# Editing an antibody against a bacterial FeoA-like domain

How does an antibody hold a surface of loops and short strands where acidic, basic and nonpolar groups lie close together? Each side chain must suit its neighbours in charge and size, and polar groups shut away from water need new partners. The target posing this problem is a bacterial ferrous iron transporter FeoA-like domain-containing protein, and the binder is an antibody Fv.

Target sequence: MYGKPKTLADLPELGFAIIRGSPGDAPLQARLRELGLCAGTDVEFERRAPLGDPMVVRFRGTRLCLRRAEAALIEVDPADEA

Starting heavy and light chains: VH: QVQLVQSGAEVKKPGASVKVSCKASGYTFTSYSMHWVRQAPGQGLEYMGWINPKRGETNYAQKFQGRVTMTRDTSISTVYMEVRRLRSDDTAVYYCATSLSVGLVWGQGTLVTVSS VL: DIVMTQSPSSLSASVGDRVTITCRASQNLINMLHWYQHEPGKAPKLLIYAVDNLEGGVTSRFSGSGSGTDFTLTISTLQPEDFATYYCLQNFRLPFTFGGGTKVDIK

Computed backbone of the complex, before any changes:
């Protein structure tokens, strides 16, 4: 219920969210910040690869393939539910 | 040259509604969500929420849930932000902003004055 | 929410003065701290992004420094056009939060 924050790994297929934050200073997170990953940036989950991992996300007009563990490091604000 | 142009100042009475527009140009309107921020007199800036212009989806900051509605018209690259049941403490300059890069691009602001 | 504490809230200075404004965050922002100049009735203008990167078209009189939770904006030689209100903004984590602002007035 009010457990863990939602992450990019939690988005449903074809889901949309806004980056809430990506805490940490690992090389992946630093690279994502260089590509424009910052709070307020749009992301879309397009689909999982045929084997269920990695995930394909759209990010500043670019498709990125992320392992589920990598996507779990990226916090998101999903759209408000109706 | 990216530009966000907002509608003009409004004077409203308590209990009324106000709808502020923000027209975007210089970038692909549907590719970037629009954020709304306000500043009450003598106070800091306060985040209100966002709208995705492509999908029409929104997220409102907790303080504004139930009183704020954001919409858009993609044919004229414009987002709208409406505050209902206005109170005197809703008097503020309201800004639209978009996150095209690491920084925000802002509109010029719209003063909404709520007075008896 | 990440609390941004900006100081001073106002200052008076003369043309030619060196001005220093500080911003402290309640959490480590890494480098996701930005500085804006603002005049009433106008859009806030980005001066410095990611702590110390000068935005294109902004005079080199402006500089930024700091890391983590403590950040500084410096105006090396104050000019008449620099009398405005300055804000820090963090976009490390939503909601966006801002310092309370520093009004720089003519002495």
């Amino acid at each position: 219920m009010y457990g863990k924050p939602k992450t990019l790994a939690d988005l449903p297929e074809l889901g949309f969210a806004i980056i809430r934050g990506s805490p940490g200073d690992a090389p992946l997170q630093a690279r994502l910040r260089e590509l424009g990953l910052c709070a307020g940036t749009d992301v879309e989950f397009e689909r999982r690869a045929p084997l269920g991992d990695p995930m394909v996300v759209r990010f500043r007009g670019t498709r990125l393939c992320l392992r589920r563990a990598e996507a779990a490091l990226i916090e998101v604000d999903p759209a408000d539910e109706a | 040259q990216v530009q966000l142009v907002q509608s003009g100042a409004e004077v409203k009475k308590p209990g009324a509604s106000v709808k502020v527009s923000c027209k975007a140009s210089g970038y692909t309107f549907t590719s970037y969500s629009m954020h709304w921020v306000r500043q009450a007199p003598g106070q800091g800036l306060e985040y209100m929420g966002w709208i995705n212009p492509k999908r029409g989806e929104t997220n409102y900051a907790q303080k504004f849930q139930g009183r704020v509605t954001m919409t858009r018209d993609t044919s004229i690259s414009t987002v709208y932000m409406e505050v209902r049941r206005l109170r005197s403490d809703d008097t503020a300059v309201y800004y639209c902003a978009t996150s095209l890069s690491v920084g925000l691009v802002w509109g010029q602001g719209t003063l909404v004055t709520v007075s008896s | 929410d990440i609390v941004m504490t900006q100081s001073p809230s106002s200052l008076s200075a003369s043309v030619g003065d060196r001005v220093t404004i500080t911003c402290r965050a309640s959490q480590n922002l890494i480098n996701m701290l930005h500085w804006y100049q603002h005049e009433p009735g106008k859009a806030p203008k980005l001066l410095i992004y990611a702590v110390d990167n000068l935005e294109g078209g902004v005079t080199s009189r402006f500089s930024g420094s700091g890391s983590g939770t403590d950040f500084t904006l410096t105006i090396s030689t104050l000019q008449p056009e620099d009398f405005a209100t300055y804000y820090c903004l963090q976009n490390f984590r939503l909601p966006f939060t801002f310092g309370g602002g520093t009004k720089v007035d003519i002495k």

All structures and outcomes here are computed, not measured, so real binding may differ. Each mutant is compared with the template, the best design so far. Numbering runs sequentially along each chain, and residues marked heavy or light are the antibody's.

## Leucine in place of light Phe92

Could leucine here cost the binder some of its grip?

Result: Yes, the predicted grip loosens. In CDR-L3, Phe92 only grazes target Arg20 through Pro23 and Ala39, yet the mutant cannot be placed reliably. Such faint contacts do not explain the loss.

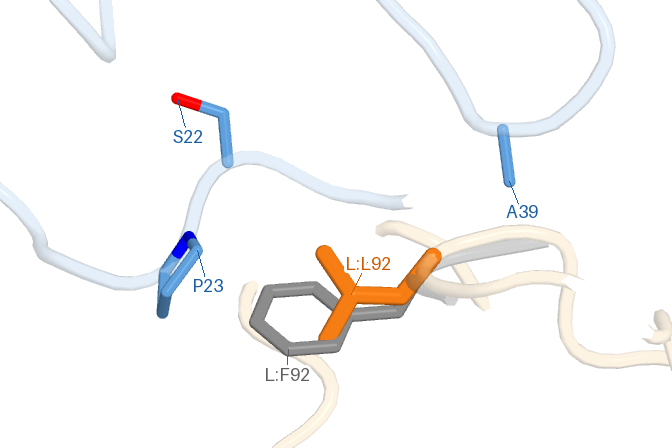
Leucine in place of light Phe92, overlaid on the template pose near target Ser22, Pro23 and Ala39, with the old side chain gray, the new orange and target residues blue. In every panel, a dashed line is a polar contact in that particular model; the description keeps to bonds found in a majority of the models.

## Tryptophan in place of light Asn91

Is complex formation favoured or disfavoured by this tryptophan?

Result: Strongly disfavoured, in the prediction. Asn91 makes a backbone-to-backbone hydrogen bond with target Ala39. The mutant's position is uncertain, perhaps because the bulky ring prevents so close an approach.

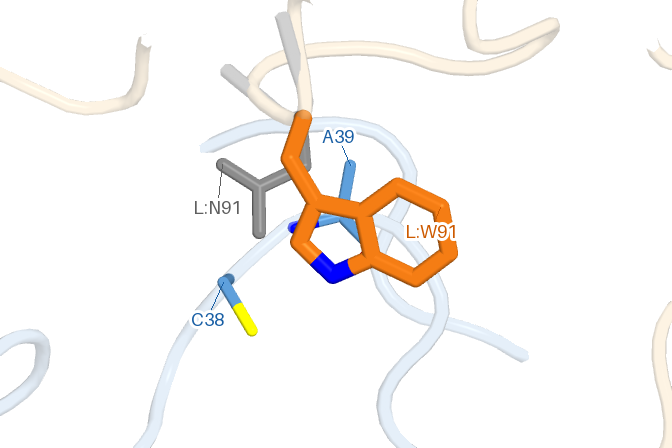
Tryptophan in place of light Asn91, overlaid on the template pose near target Cys38 and Ala39.

## Leucine in place of heavy Asn59

Will this leucine let the binder engage more strongly?

Result: No, it is predicted to engage much less strongly. In CDR-H2, Asn59 hydrogen-bonds to the backbone of target Pro78 and rests against Asp80. No dependable arrangement emerges with leucine, whose greasy bulk may suit these polar neighbours poorly.

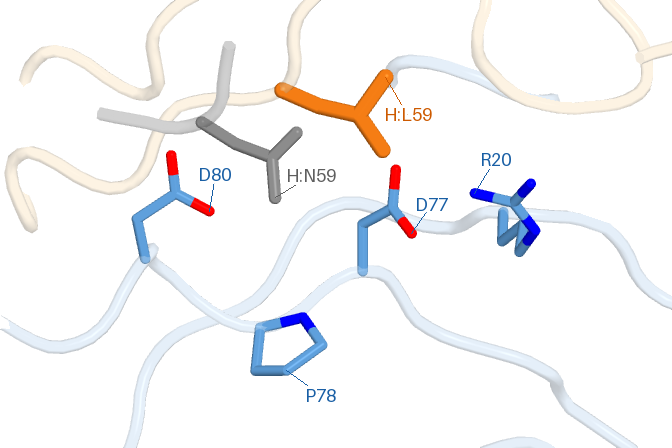
Leucine in place of heavy Asn59, overlaid on the template pose near target Arg20, Asp77, Pro78 and Asp80.

## Glutamate in place of heavy Ser99

What would you expect from glutamate at this CDR-H3 position?

Result: Expect much weaker binding. The backbone of Ser99 hydrogen-bonds to target Arg60. An acid might seem a natural partner for arginine, but the mutant finds no clear fit, possibly for lack of room.

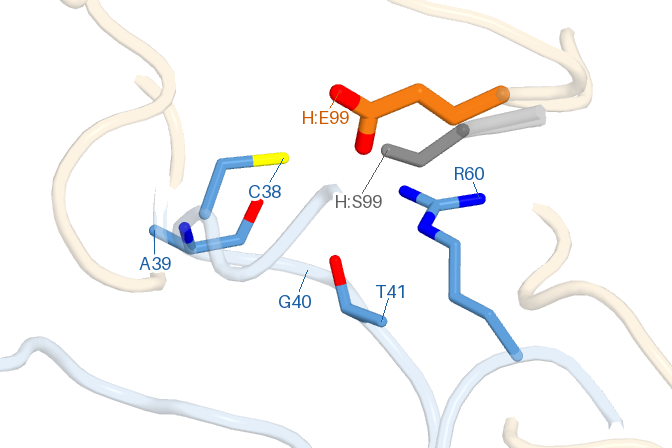
Glutamate in place of heavy Ser99, overlaid on the template pose near target Cys38 through Thr41 and Arg60.

## Leucine in place of light Arg93

Is this leucine a gain-of-affinity substitution?

Result: Yes, predicted affinity improves greatly. Arg93 forms a salt bridge with target Glu75 but also presses against the like-charged target Arg20. Leucine nestles against target Gly21 and Pro23, while heavy His35 gains contact with target Ile18. Relief from repulsion and new nonpolar contact probably outweigh the lost bridge. This mutant becomes the template.

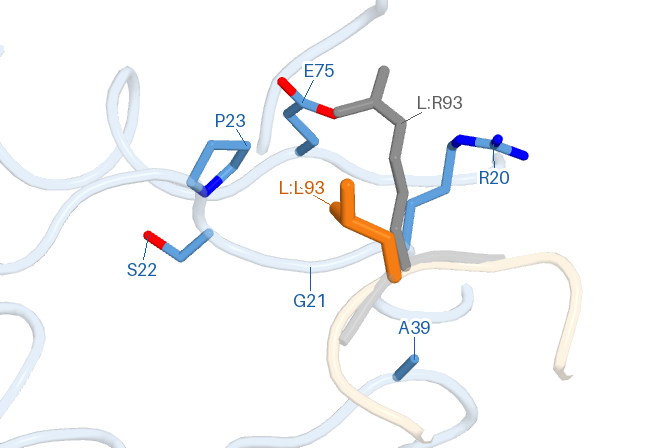
Leucine in place of light Arg93, with target Arg20 through Pro23, Ala39 and Glu75.

## Tyrosine in place of heavy His35

Could tyrosine here weaken the binder's hold?

Result: Yes, the modelled hold loosens sharply. Both residues touch target Gly40 and hydrogen-bond to its backbone, but tyrosine loses the contact with target Ile18. That alone hardly explains the drop; the larger ring may sit awkwardly in CDR-H1.

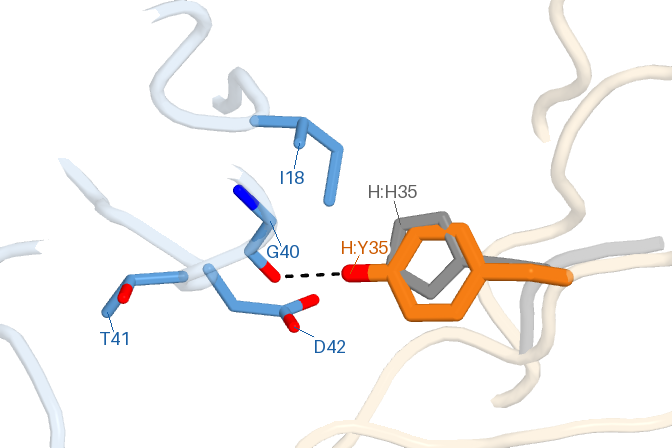
Tyrosine in place of heavy His35, with target Ile18, Gly40, Thr41 and Asp42.

## Lysine in place of light Ile30

Does this lysine favour or disfavour the complex?

Result: It favours it, as modelled. In CDR-L1, Ile30 lays a hydrocarbon against acidic target Asp25. Lysine makes a salt bridge there and also touches target Arg33. The charge pairing likely accounts for the gain, and Lys30 joins Leu93 in the template.

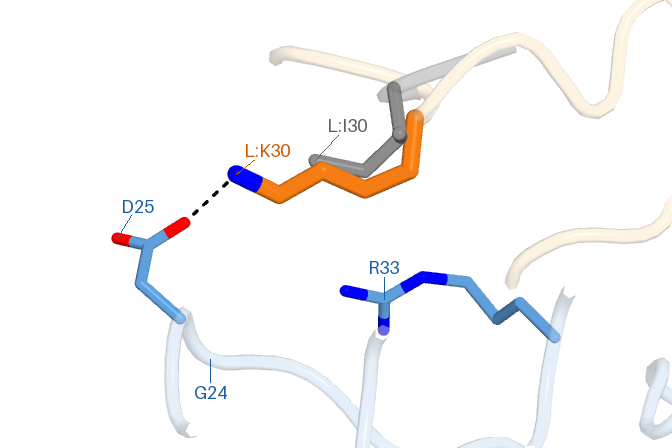
Lysine in place of light Ile30, with target Gly24, Asp25 and Arg33.

## Tyrosine in place of light Phe96

Will tyrosine here strengthen engagement?

Result: No, computed engagement is far weaker. Phe96 lies against target Ala39 and Gly40, whereas the mutant has no trustworthy placement. The added hydroxyl may lack space or a hydrogen-bond partner.

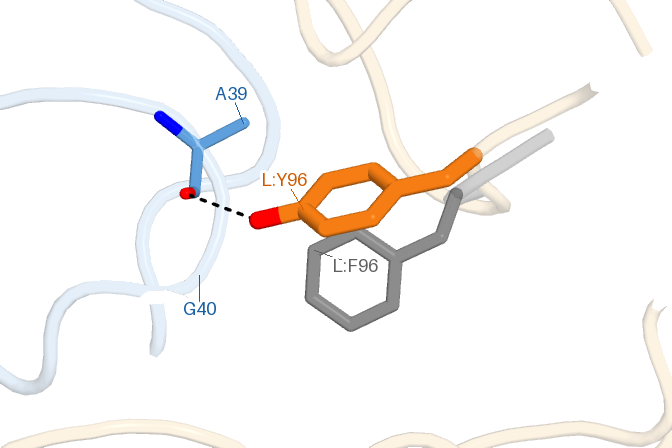
Tyrosine in place of light Phe96, with target Ala39 and Gly40.

## Arginine in place of heavy Ser33

What would you expect from arginine in this CDR-H1 position?

Result: Expect a steep fall in binding. Ser33 hydrogen-bonds to target Asp42 through both backbone and side chain. Despite arginine's complementary charge, the complex becomes uncertain, suggesting that this spot needs a short polar group.

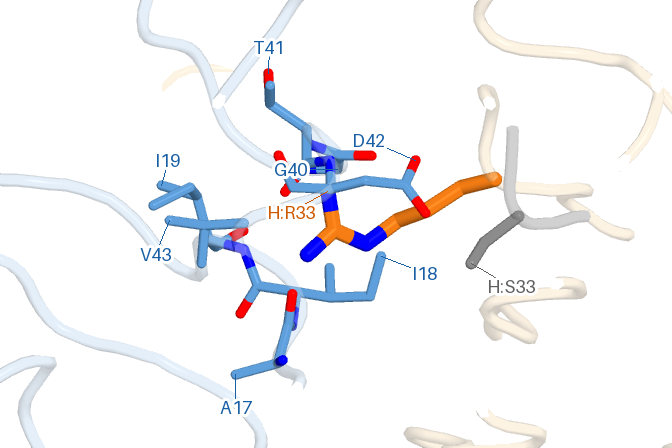
Arginine in place of heavy Ser33, overlaid on the template pose near target Ala17 through Ile19 and Gly40 through Val43.

## Glycine in place of heavy Asn59

Does glycine here bring a gain in affinity?

Result: No, predicted affinity is about unchanged, and the template stays. Asn59 now hydrogen-bonds to target Asp80 as well as the Pro78 backbone; glycine merely brushes Asp80. These bonds appear dispensable, so leucine's earlier loss probably reflects the bulk it added.

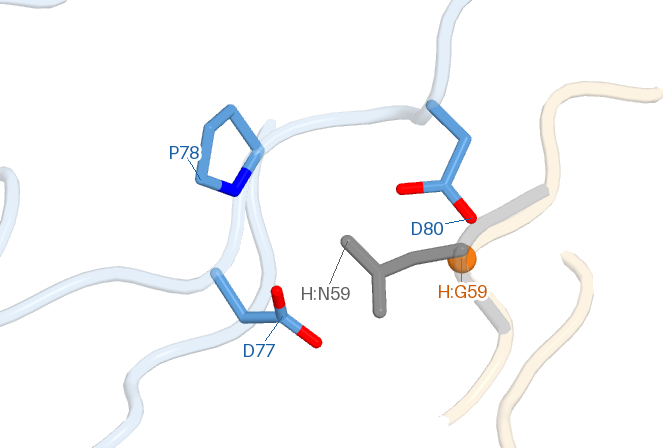
Glycine in place of heavy Asn59, with target Asp77, Pro78 and Asp80.

## Valine in place of heavy Thr58, lysine in place of light Leu93

Could this pair cost the binder some grip?

Result: Yes, the predicted grip loosens greatly. Thr58 bonds backbone to backbone with target Asp80, and Leu93 covers target Gly21 and Pro23. The mutant's arrangement is unresolved. Lysine may revive the repulsion with target Arg20, but neither edit is tested alone.

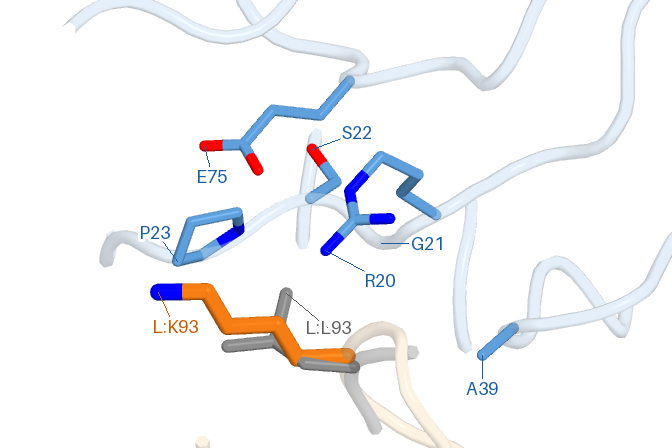
Lysine in place of light Leu93, overlaid on the template pose near target Arg20 through Pro23, Ala39 and Glu75.

## Arginine in place of heavy Ser33, threonine in place of heavy Ser99

Is complex formation favoured or disfavoured by these two edits?

Result: Heavily disfavoured, by prediction. In the template, Ser33 hydrogen-bonds to target Asp42 and Ser99 to target Arg60; the mutant cannot be positioned with confidence. Arginine alone already causes a large loss, so threonine's effect remains unknown.

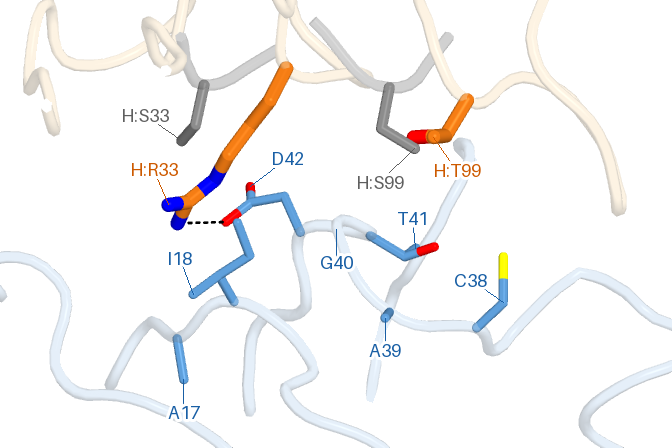
Arginine in place of heavy Ser33 and threonine in place of heavy Ser99, with target Ala17, Ile18 and Cys38 through Asp42.

## Leucine in place of heavy Ser101, aspartate in place of light Lys30

Will this combination let the binder engage more strongly?

Result: No, modelled engagement is much weaker. Ser101's backbone hydrogen bond to target Arg60 dwindles to slight contact with leucine. Aspartate trades the salt bridge with target Asp25 for one with target Arg33, which light Phe92 now touches too. Heavy Gln65 loses its hydrogen bond to target Asp80, and light Met32 leaves target Cys38. An acid near Asp25 may be unwelcome, but either edit could be responsible.

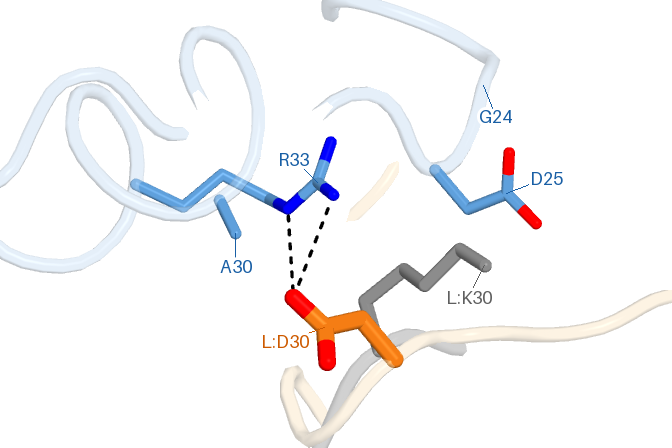
Aspartate in place of light Lys30, with target Gly24, Asp25, Ala30 and Arg33.

## Glutamine in place of light Pro95

What would you expect from glutamine here?

Result: Expect far weaker binding. Pro95 scarcely reaches target Arg20, so contacts do not explain why the mutant's placement becomes doubtful. Proline's rigid ring may shape CDR-L3 for its neighbours.

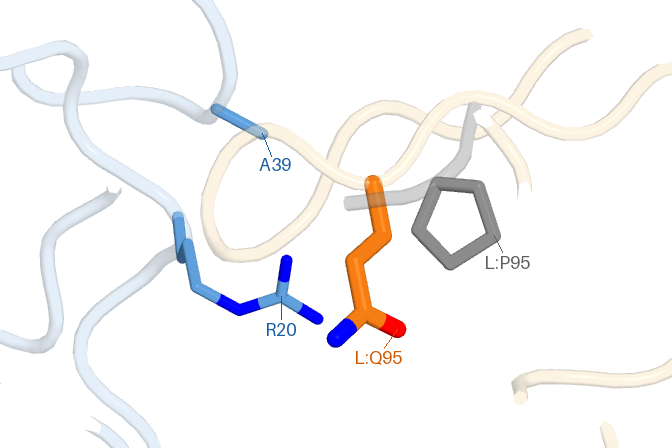
Glutamine in place of light Pro95, overlaid on the template pose near target Arg20 and Ala39.

## Valine in place of heavy Ser33

Is this valine a gain-of-affinity substitution?

Result: No, it sharply reduces predicted affinity. Valine touches target Ile18 and Asp42, and heavy Glu57 gains contact with target Phe16, but serine's hydrogen bonds to Asp42 vanish. Together with arginine's result, this suggests a need for both small size and polarity.

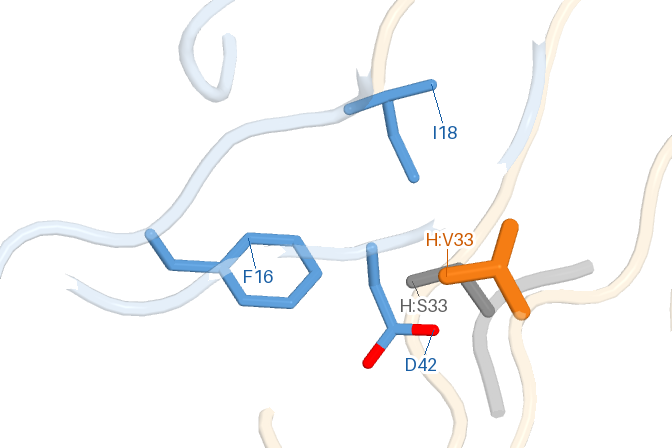
Valine in place of heavy Ser33, with target Phe16, Ile18 and Asp42.

## Leucine in place of heavy Glu57, isoleucine in place of heavy Thr58

Could these CDR-H2 edits cost the binder some grip?

Result: No, the predicted grip tightens. Glu57 touches only target Ala79, while leucine also reaches Phe16 and Glu81. Isoleucine keeps the backbone bond to target Asp80 and leans against Asp80 and Ala82.

Nearby, heavy Asn52 gains a hydrogen bond to target Asp42, heavy Lys54 a salt bridge with target Glu44, and heavy Gly56 a backbone bond with target Ala82. Heavy His35 loses target Ile18, heavy Trp50 loses target Pro78, and heavy Asn59 no longer bonds to target Asp80. Broader packing and one less acid beside the target's acidic tail may help, though credit belongs to the pair. Both edits enter the template.

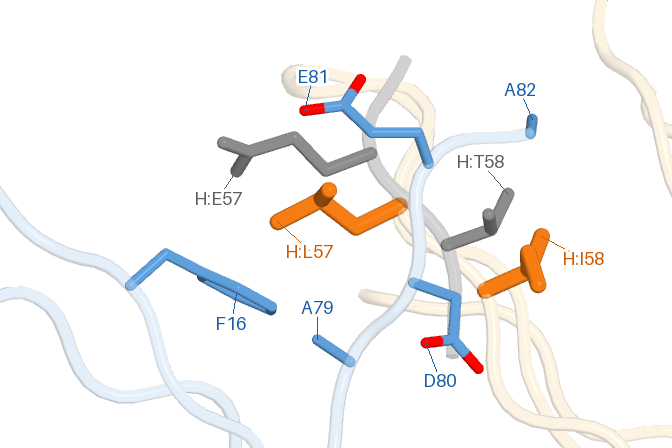
Leucine in place of heavy Glu57 and isoleucine in place of heavy Thr58, with target Phe16 and Ala79 through Ala82.

## The resulting design

The best design carries light Lys30 and Leu93 with heavy Leu57 and Ile58. It is predicted to bind far better than the start, with a confidently modelled interface.

Final sequences: VH: QVQLVQSGAEVKKPGASVKVSCKASGYTFTSYSMHWVRQAPGQGLEYMGWINPKRGLINYAQKFQGRVTMTRDTSISTVYMEVRRLRSDDTAVYYCATSLSVGLVWGQGTLVTVSS VL: DIVMTQSPSSLSASVGDRVTITCRASQNLKNMLHWYQHEPGKAPKLLIYAVDNLEGGVTSRFSGSGSGTDFTLTISTLQPEDFATYYCLQNFLLPFTFGGGTKVDIK

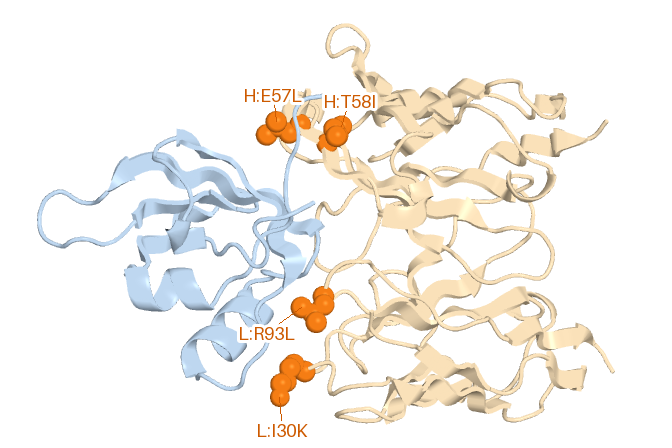
The final complex, with the target pale blue, the binder pale orange and side chains that differ from the start as orange spheres.

## What this target wants

The predictions favour keeping a close-fitting centre: heavy Ser33 at target Asp42, heavy His35 and light Phe96 at target Gly40, light Asn91 at target Ala39, and heavy Ser99 through Ser101 at target Arg60. Light Phe92 and Pro95 also appear worth keeping. Heavy Trp50 and Arg55, both against target Phe16, contribute contacts but are untested.

Around that centre, they favour a positive charge at light 30 for target Asp25, a nonpolar side chain at light 93 beside target Gly21 and Pro23, and a nonpolar pair at heavy 57 and 58 along target Phe16 and the tail.

They disfavour larger side chains in the centre, even with complementary charge, as well as a positive charge beside target Arg20, leucine at heavy 59, and leaving target Asp42 without its small hydrogen-bonding partner.